User: The target is a bacterial holo-[acyl-carrier-protein] synthase: MKAWTTMIIGIGTDIIEIERIAKSHRQYGNKFLTRIFTQEEIRYAMAKKNPYPSLAVRFAAKEALIKATREGKFHNFDWLEAAIDTQNNGVPHFRFQNALARFLENATVHVSLSHSQHYAAATVVIEKI

The starting minibinder is: VRERIKRRADELLEKKGDLLPNSAYADVVSLAVDDDYPDDDEAERLVNEYLDYAEREARKAAQ

Predicted structure:
Amino acid sequence: MKAWTTMIIGIGTDIIEIERIAKSHRQYGNKFLTRIFTQEEIRYAMAKKNPYPSLAVRFAAKEALIKATREGKFHNFDWLEAAIDTQNNGVPHFRFQNALARFLENATVHVSLSHSQHYAAATVVIEKI
Amino acid sequence: VRERIKRRADELLEKKGDLLPNSAYADVVSLAVDDDYPDDDEAERLVNEYLDYAEREARKAAQ
Repeated sequence: MKAWTTMIIGIGTDIIEIERIAKSHRQYGNKFLTRIFTQEEIRYAMAKKNPYPSLAVRFAAKEALIKATREGKFHNFDWLEAAIDTQNNGVPHFRFQNALARFLENATVHVSLSHSQHYAAATVVIEKI
Repeated sequence: VRERIKRRADELLEKKGDLLPNSAYADVVSLAVDDDYPDDDEAERLVNEYLDYAEREARKAAQ
């Protein structure tokens, strides 16, 4: 029997204009991408006809994660320590590294991604037994 | 106030972005790009903190 009670210890949501991600890439170049997204995330997005919806939802997901972890007092979040993986079942989930992974080791992190033509949104829920 | 913070963040990224570690860089990008930042006082504090950090790094590089 699985745990019958969990406690939500954080929730975060973020919405962003897809065009602002595109403008940032044009303005700041590849450094914008490589300092925010993992190489795997970049390869996934750049394989699409328009990479910016995929980049924007991942940006929003990391922002939502930051908001959700502020309740747990985790600061100085390195965005390269988190990555969104959607490969096998099409359902997005986070992979974590280093200090962020240690902070979240006893938690379950849920993420949901969505975008329209112009906006990308993500919601993150962190729960702990 | 938010628009002023966004302009300052953009300027920081353009002129001194290379002087920031990745975590600081992402924070400044978020301030420049994200309309959903919840606290203007905290956002201004972060921009000031990261500008100060970048200025210190620039002085080290000039030595």

Where do they meet?

Reply: The binder's second helix lies against hydrophobic target residues I16, F32, I36, F59 and W79. Its first helix reaches target Y28, K31 and R35, and an acidic binder loop sits near target D14, E63 and K67. All structures and binding changes here come from computation, not laboratory measurement.

User: What would you expect from D10F/V33W as a first step?

Reply: Expect weaker binding, with no reliable pose. In the starting design, binder D10 hydrogen-bonds to target Y28, and binder V33 rests against target I16 and R20. Phenylalanine cannot make that side-chain bond and tryptophan may be too bulky, so either could be responsible. Neither is kept.

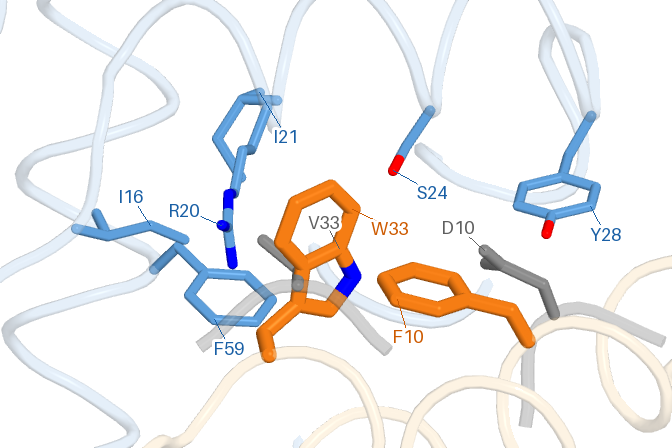
D10F/V33W near target I16, R20 and Y28, with old side chains gray, new ones orange and target residues blue. Here and below, any dashes link polar atoms that lie close in one sampled model; some don't hold up in repeat predictions, and the text doesn't count them.

User: What does D27H/V33I do to binding?

Reply: Improvement, as predicted. Binder D27 has no stable partner, whereas histidine lies against target F74 and H75 and bonds to the H75 backbone. Binder I33, slightly larger than valine, keeps target I16 and reaches F59. Either may help, and the pair becomes the best design so far.

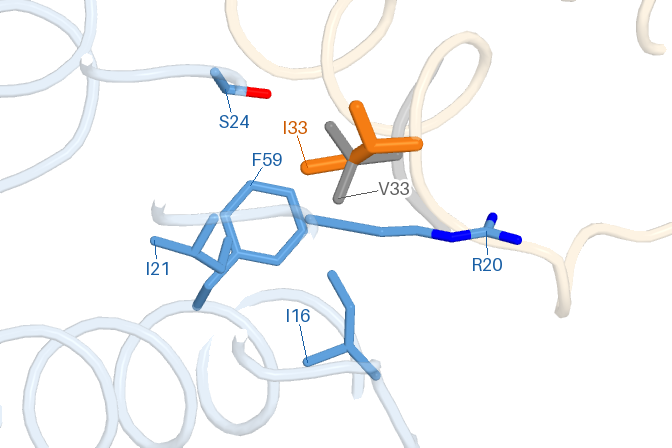
V33I with target I16, R20 and F59.

User: Tell me plainly, does Y25R/D34E help or harm?

Reply: It harms predicted binding badly, and no dependable pose emerges. Binder Y25 lies on target F32 and R35, where arginine would bring like charges together. Binder E34 would remain acidic near target D14 and E63, with a longer reach. Both are dropped.

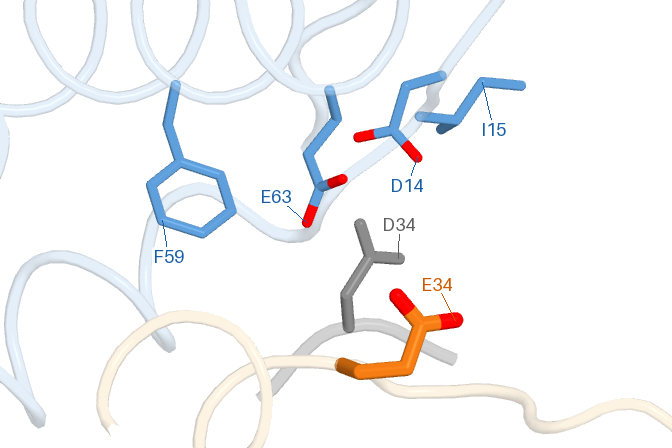
D34E laid onto the earlier pose, with target D14, F59 and E63.

User: Imagine Y25H/A26L/E42S on the best design so far. How does affinity compare?

Reply: Predicted affinity is much lower, with the placement uncertain. Histidine offers target F32 a smaller ring, and leucine may crowd target W79 where binder A26 fits. Binder E42 has no regular contact to lose. The three are set aside.

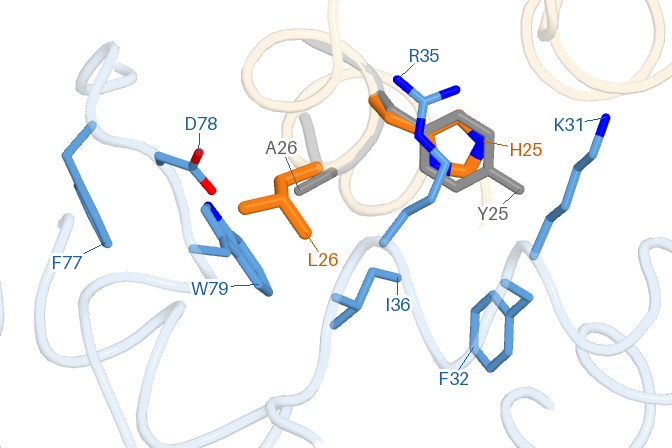
Y25H/A26L laid onto the earlier pose, with target F32, R35 and W79.

User: After S23N/Y25W, does binding go down?

Reply: No, it is predicted to go up, and both carry forward. Binder S23 only grazes the target, but asparagine's amide bonds to the backbone of target F77 and W79. The broader binder W25 adds target Y28 and K31 to F32 and R35. Binder H27 also gains bonds to target F77 and W79. Together these apparently outweigh lost bonds to target Y28 and R35.

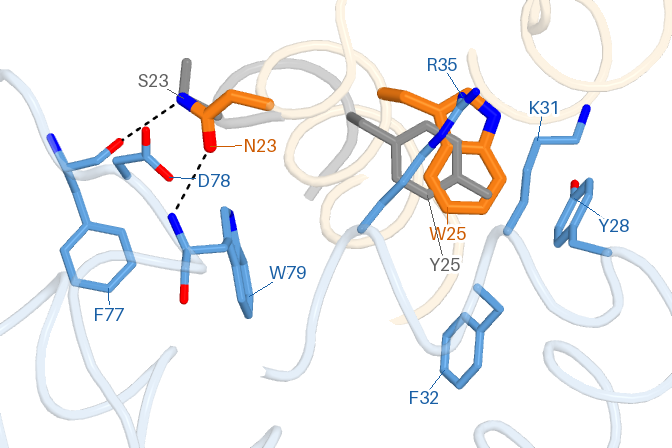
S23N/Y25W with target Y28, F32, R35, F77 and W79.

User: Does D36S strengthen binding?

Reply: Yes, predicted binding strengthens, and the mutation is kept. Binder D36 forms a salt bridge with target K67 but sits beside the like-charged target D14. Neutral serine hydrogen-bonds to both. Relieving that repulsion is probably worth more than the salt bridge.

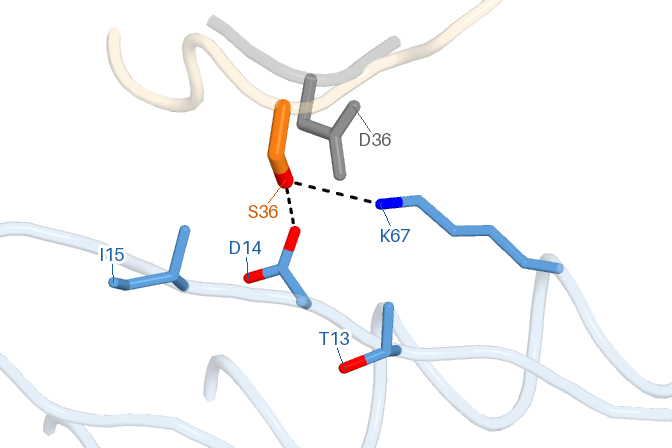
D36S with target D14 and K67.

User: What should I expect from L13I/S30K/I33F?

Reply: Expect much weaker binding, so none stays. Binder position 13 still touches target Y28. Binder K30 forms salt bridges with target D14 and E63, but approaches the positive K67 and loses serine's contact with target W79. Binder F33 loses target I16 and F59. The pose shifts, suggesting the larger side chains fit poorly.

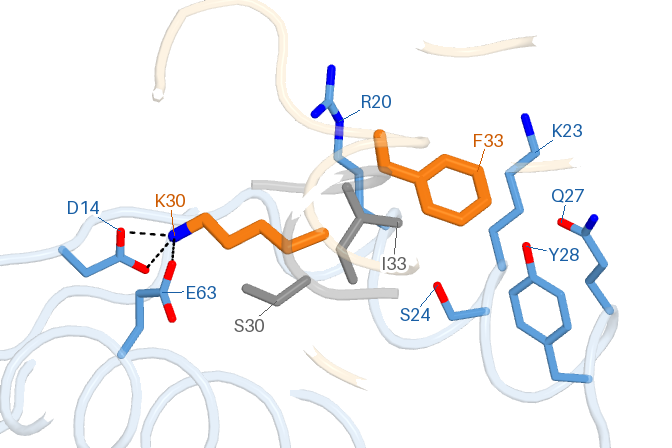
S30K/I33F with target D14, R20 and E63.

User: Give me a verdict on K6R/D35H/S36F.

Reply: Decline, predicted to be steep, with no trustworthy pose. Binder position 6 stays positive near target R20. Histidine gives up binder D35's salt bridge to that arginine, and phenylalanine lacks binder S36's hydroxyl for target D14 and K67. Either loss could matter, and all three are discarded.

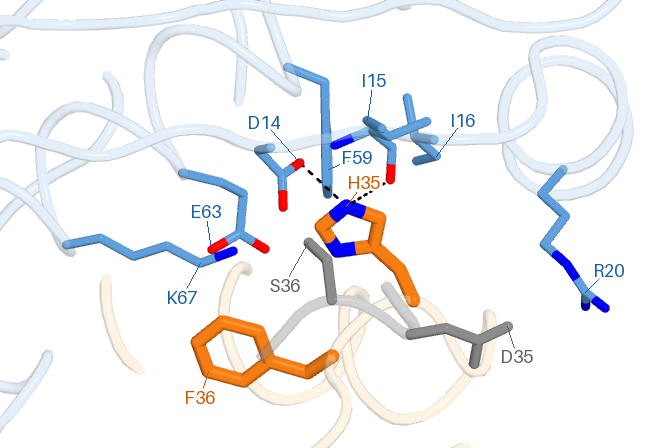
D35H/S36F with target D14, R20 and K67.

User: Does N22D/L46T help or harm?

Reply: Neither, really, in the prediction. Binder D22 turns a hydrogen bond with target R35 into a salt bridge, while binder T46 just brushes target R70. Other contacts come and go, and the best design so far stands.

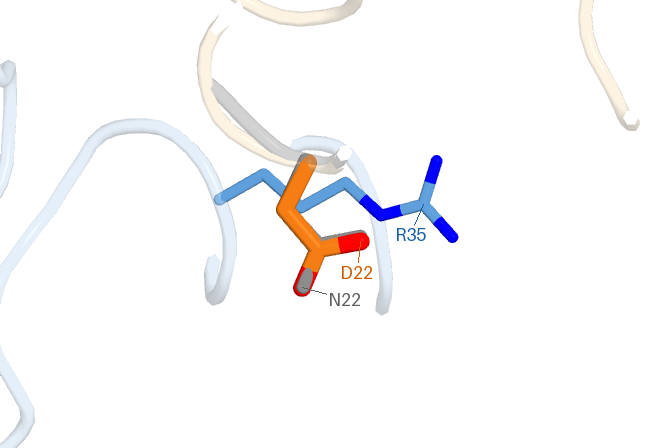
N22D with target R35.

User: Suppose the only changes are V29A/L46T. How does affinity compare?

Reply: It is computed to be far lower, so the pair is dropped. Binder V29 nestles against target F32, which alanine no longer reaches. Binder position 46 has no lasting contact either way, and L46T was tolerated alongside N22D, so the lost valine is the likelier cause.

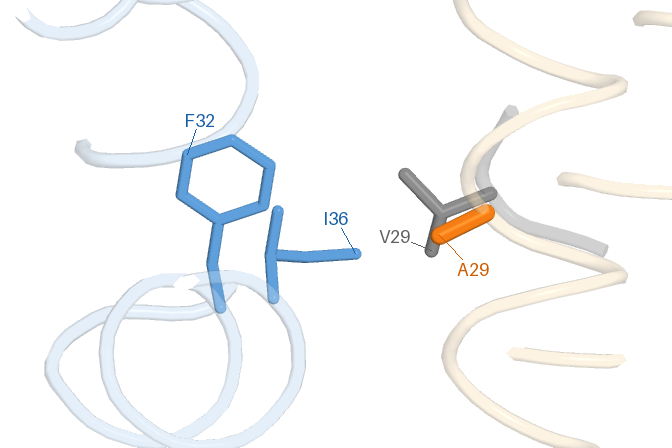
V29A with target F32 and I36.

User: Does binding fall with I33G/D35W?

Reply: Yes, sharply in the prediction, and neither is retained. Glycine removes binder I33's hydrophobic contact with target I16 and F59. Binder W35 takes up those partners in a shifted pose, but gives up the salt bridge to target R20. Supplying bulk from the loop seems a poor substitute.

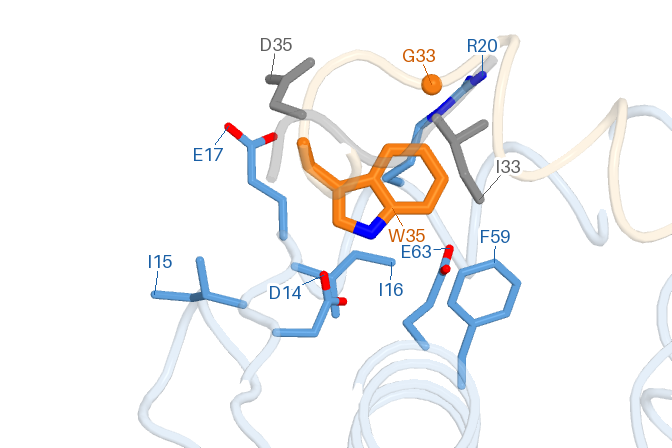
I33G/D35W with target I16, R20 and F59.

User: Is binding stronger with R8E/N23S/W25F?

Reply: No, it is predicted to be much weaker. Binder position 8 stays off the interface. Serine loses binder N23's bonds to the target F77 and W79 backbone, and binder H27 loses bonds there too. Binder F25 trades target Y28 for I36. The thinner polar network may matter, though the mutations cannot be separated. None is kept.

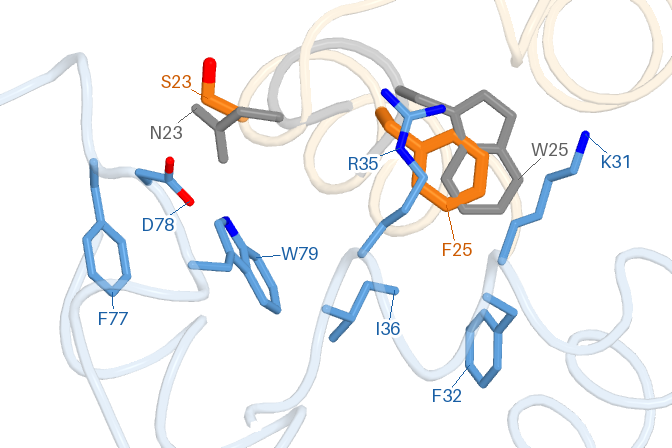
N23S/W25F with target F32, R35, F77 and W79.

User: What would you expect from D35G?

Reply: Expect weaker binding, so the aspartate stays. Binder D35 pairs with target R20, while glycine holds nothing. Binder S30 and D34 also lose touch with target F59. The missing salt bridge probably contributes, perhaps along with a floppier loop.

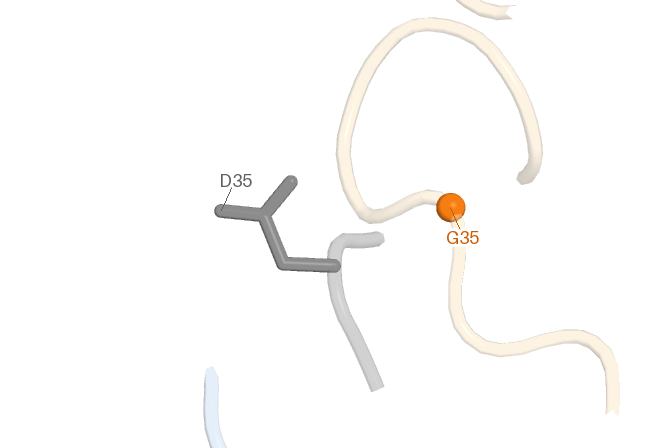
D35G, with the old binder laid onto the new pose and no target residue close enough to draw.

User: How would you sum up L13I/H27Y/D34E?

Reply: A large predicted decline, without a settled pose. Binder L13 touches target Y28, and binder H27 bonds to target F77 and W79 in a way the longer tyrosine may not reproduce. Binder E34 again extends an acid near target D14 and E63. The cause is unresolved, and all are dropped.

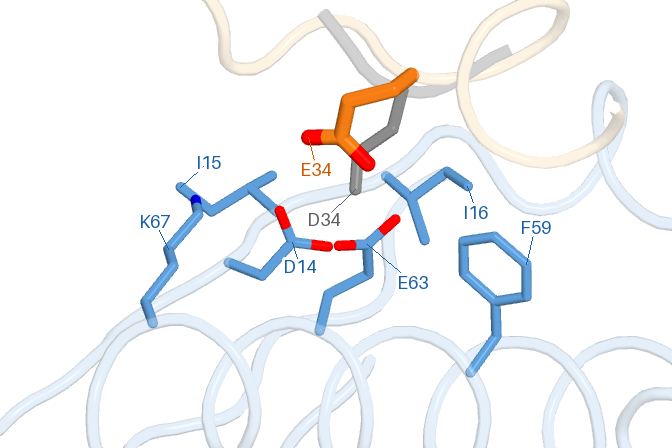
D34E with target D14, F59 and E63.

User: Plainly, does I33D help or harm?

Reply: It does severe predicted harm and is rejected. No convincing pose remains. Binder I33 covers target I16 and F59, and burying a charge against them is probably too costly, even with target R20 nearby.

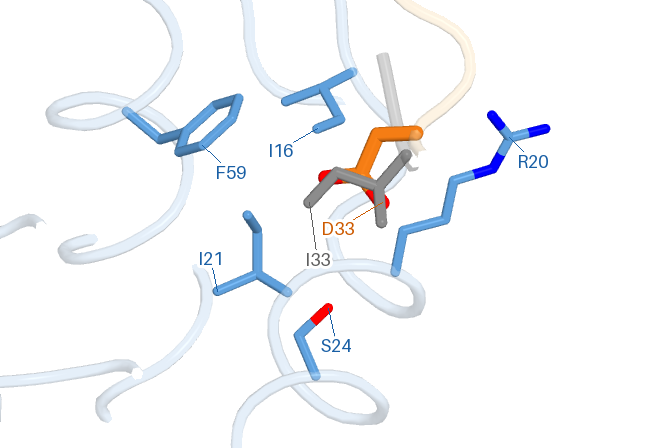
I33D laid onto the earlier pose, with target I16, R20 and F59.

User: Picture the best design so far with R8L/N22D/V47A. Where does affinity land?

Reply: Higher, by prediction, and all three carry forward. Binder D22 again forms a salt bridge with target R35, and binder S36 swaps its bond to target D14 for one to the target I15 backbone. Both also happen with N22D/L46T, without a gain. Binder positions 8 and 47 have no regular target partners, so the contacts do not explain the improvement.

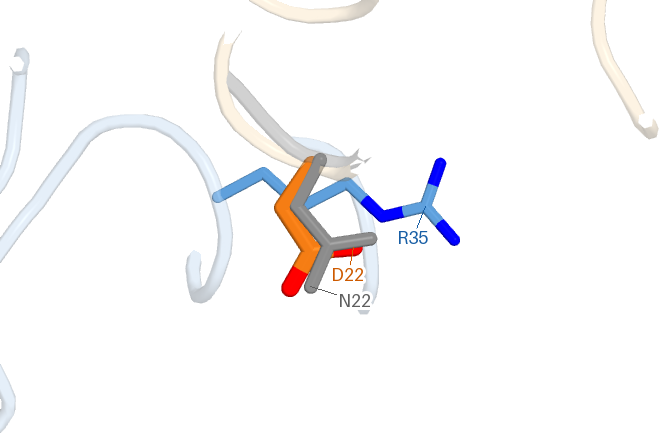
N22D with target R35.

User: Does W25M/S30H lower binding?

Reply: Yes, predicted binding drops greatly and the pose is uncertain. Methionine lacks the flat ring that binder W25 spreads over target Y28, K31, F32 and R35. Histidine may be too large where binder S30 tucks against target F59 and W79 and bonds to E63. Neither stays.

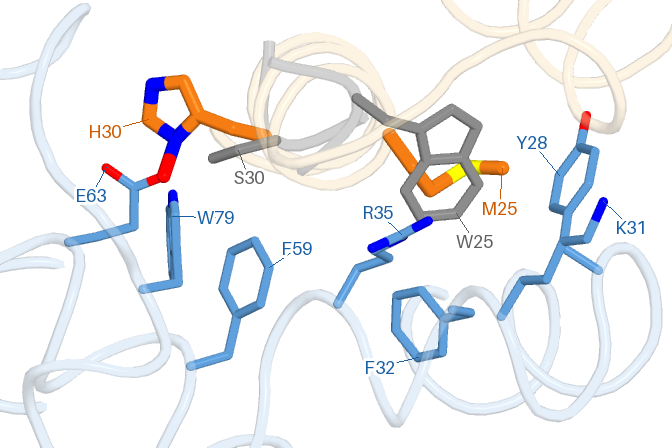
W25M/S30H with target F32, R35, F59, E63 and W79.

User: Does W25F/S36D strengthen binding?

Reply: No, binding is predicted to weaken greatly, and both are dropped. Binder F25 loses target F32. Binder D36 regains the salt bridge with target K67, but faces target D14 again and loses the target I15 backbone bond. That fits the earlier preference for serine, though phenylalanine may share the blame.

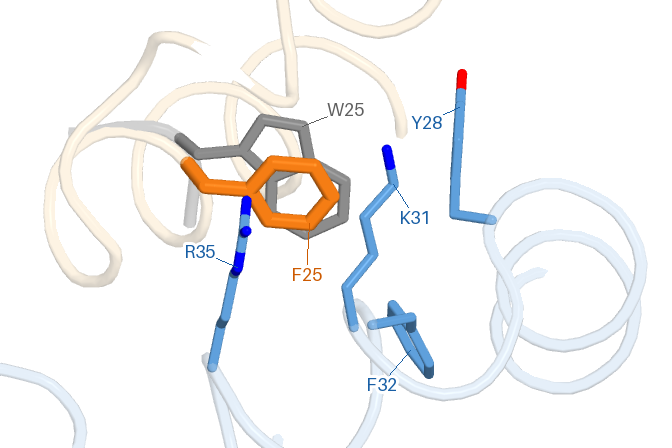
W25F with target Y28, K31, F32 and R35.

User: Which design is best overall?

Reply: The one carrying R8L/N22D/S23N/Y25W/D27H/V33I/D36S/V47A, with a confidently modelled interface and far better predicted binding than the start: VRERIKRLADELLEKKGDLLPDNAWAHVVSLAIDDSYPDDDEAERLANEYLDYAEREARKAAQ

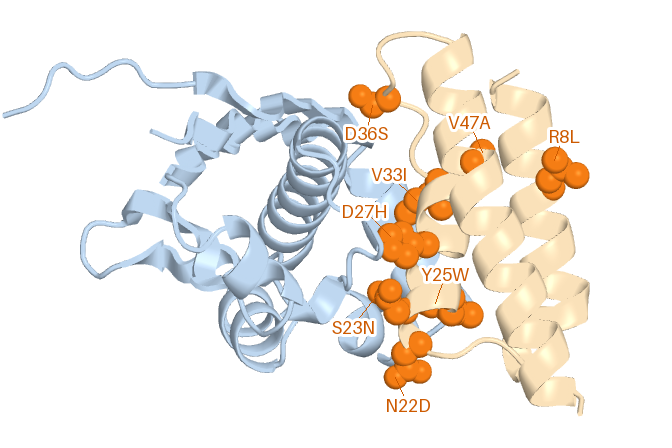
The final complex, target pale blue and binder pale orange, with side chains that differ from the start as orange spheres.

User: What does this target want from a binder?

Reply: The predictions favor a closely fitted second helix. They put a broad aromatic, W25, over target Y28, F32 and R35, and branched hydrophobic residues beyond it: V29 on target F32 and I33 on target I16 and F59. Binder A26 and S30 stay small beside target W79, while binder N23 and H27 hydrogen-bond around target F77 and W79.

At the edges they favor binder D35 opposite target R20, and a small neutral S36 between target D14 and K67. Binder D22 complements target R35, though its own benefit is unproven.

The clearest things to avoid are an acid at binder position 33 or 36 and glycine at 35. Variants that shrink binder positions 25 or 29, enlarge 26 or 30, lengthen 34, or put an aromatic or glycine at 33 also fare poorly in the predictions, but those changes come in combinations, so each warning is less certain.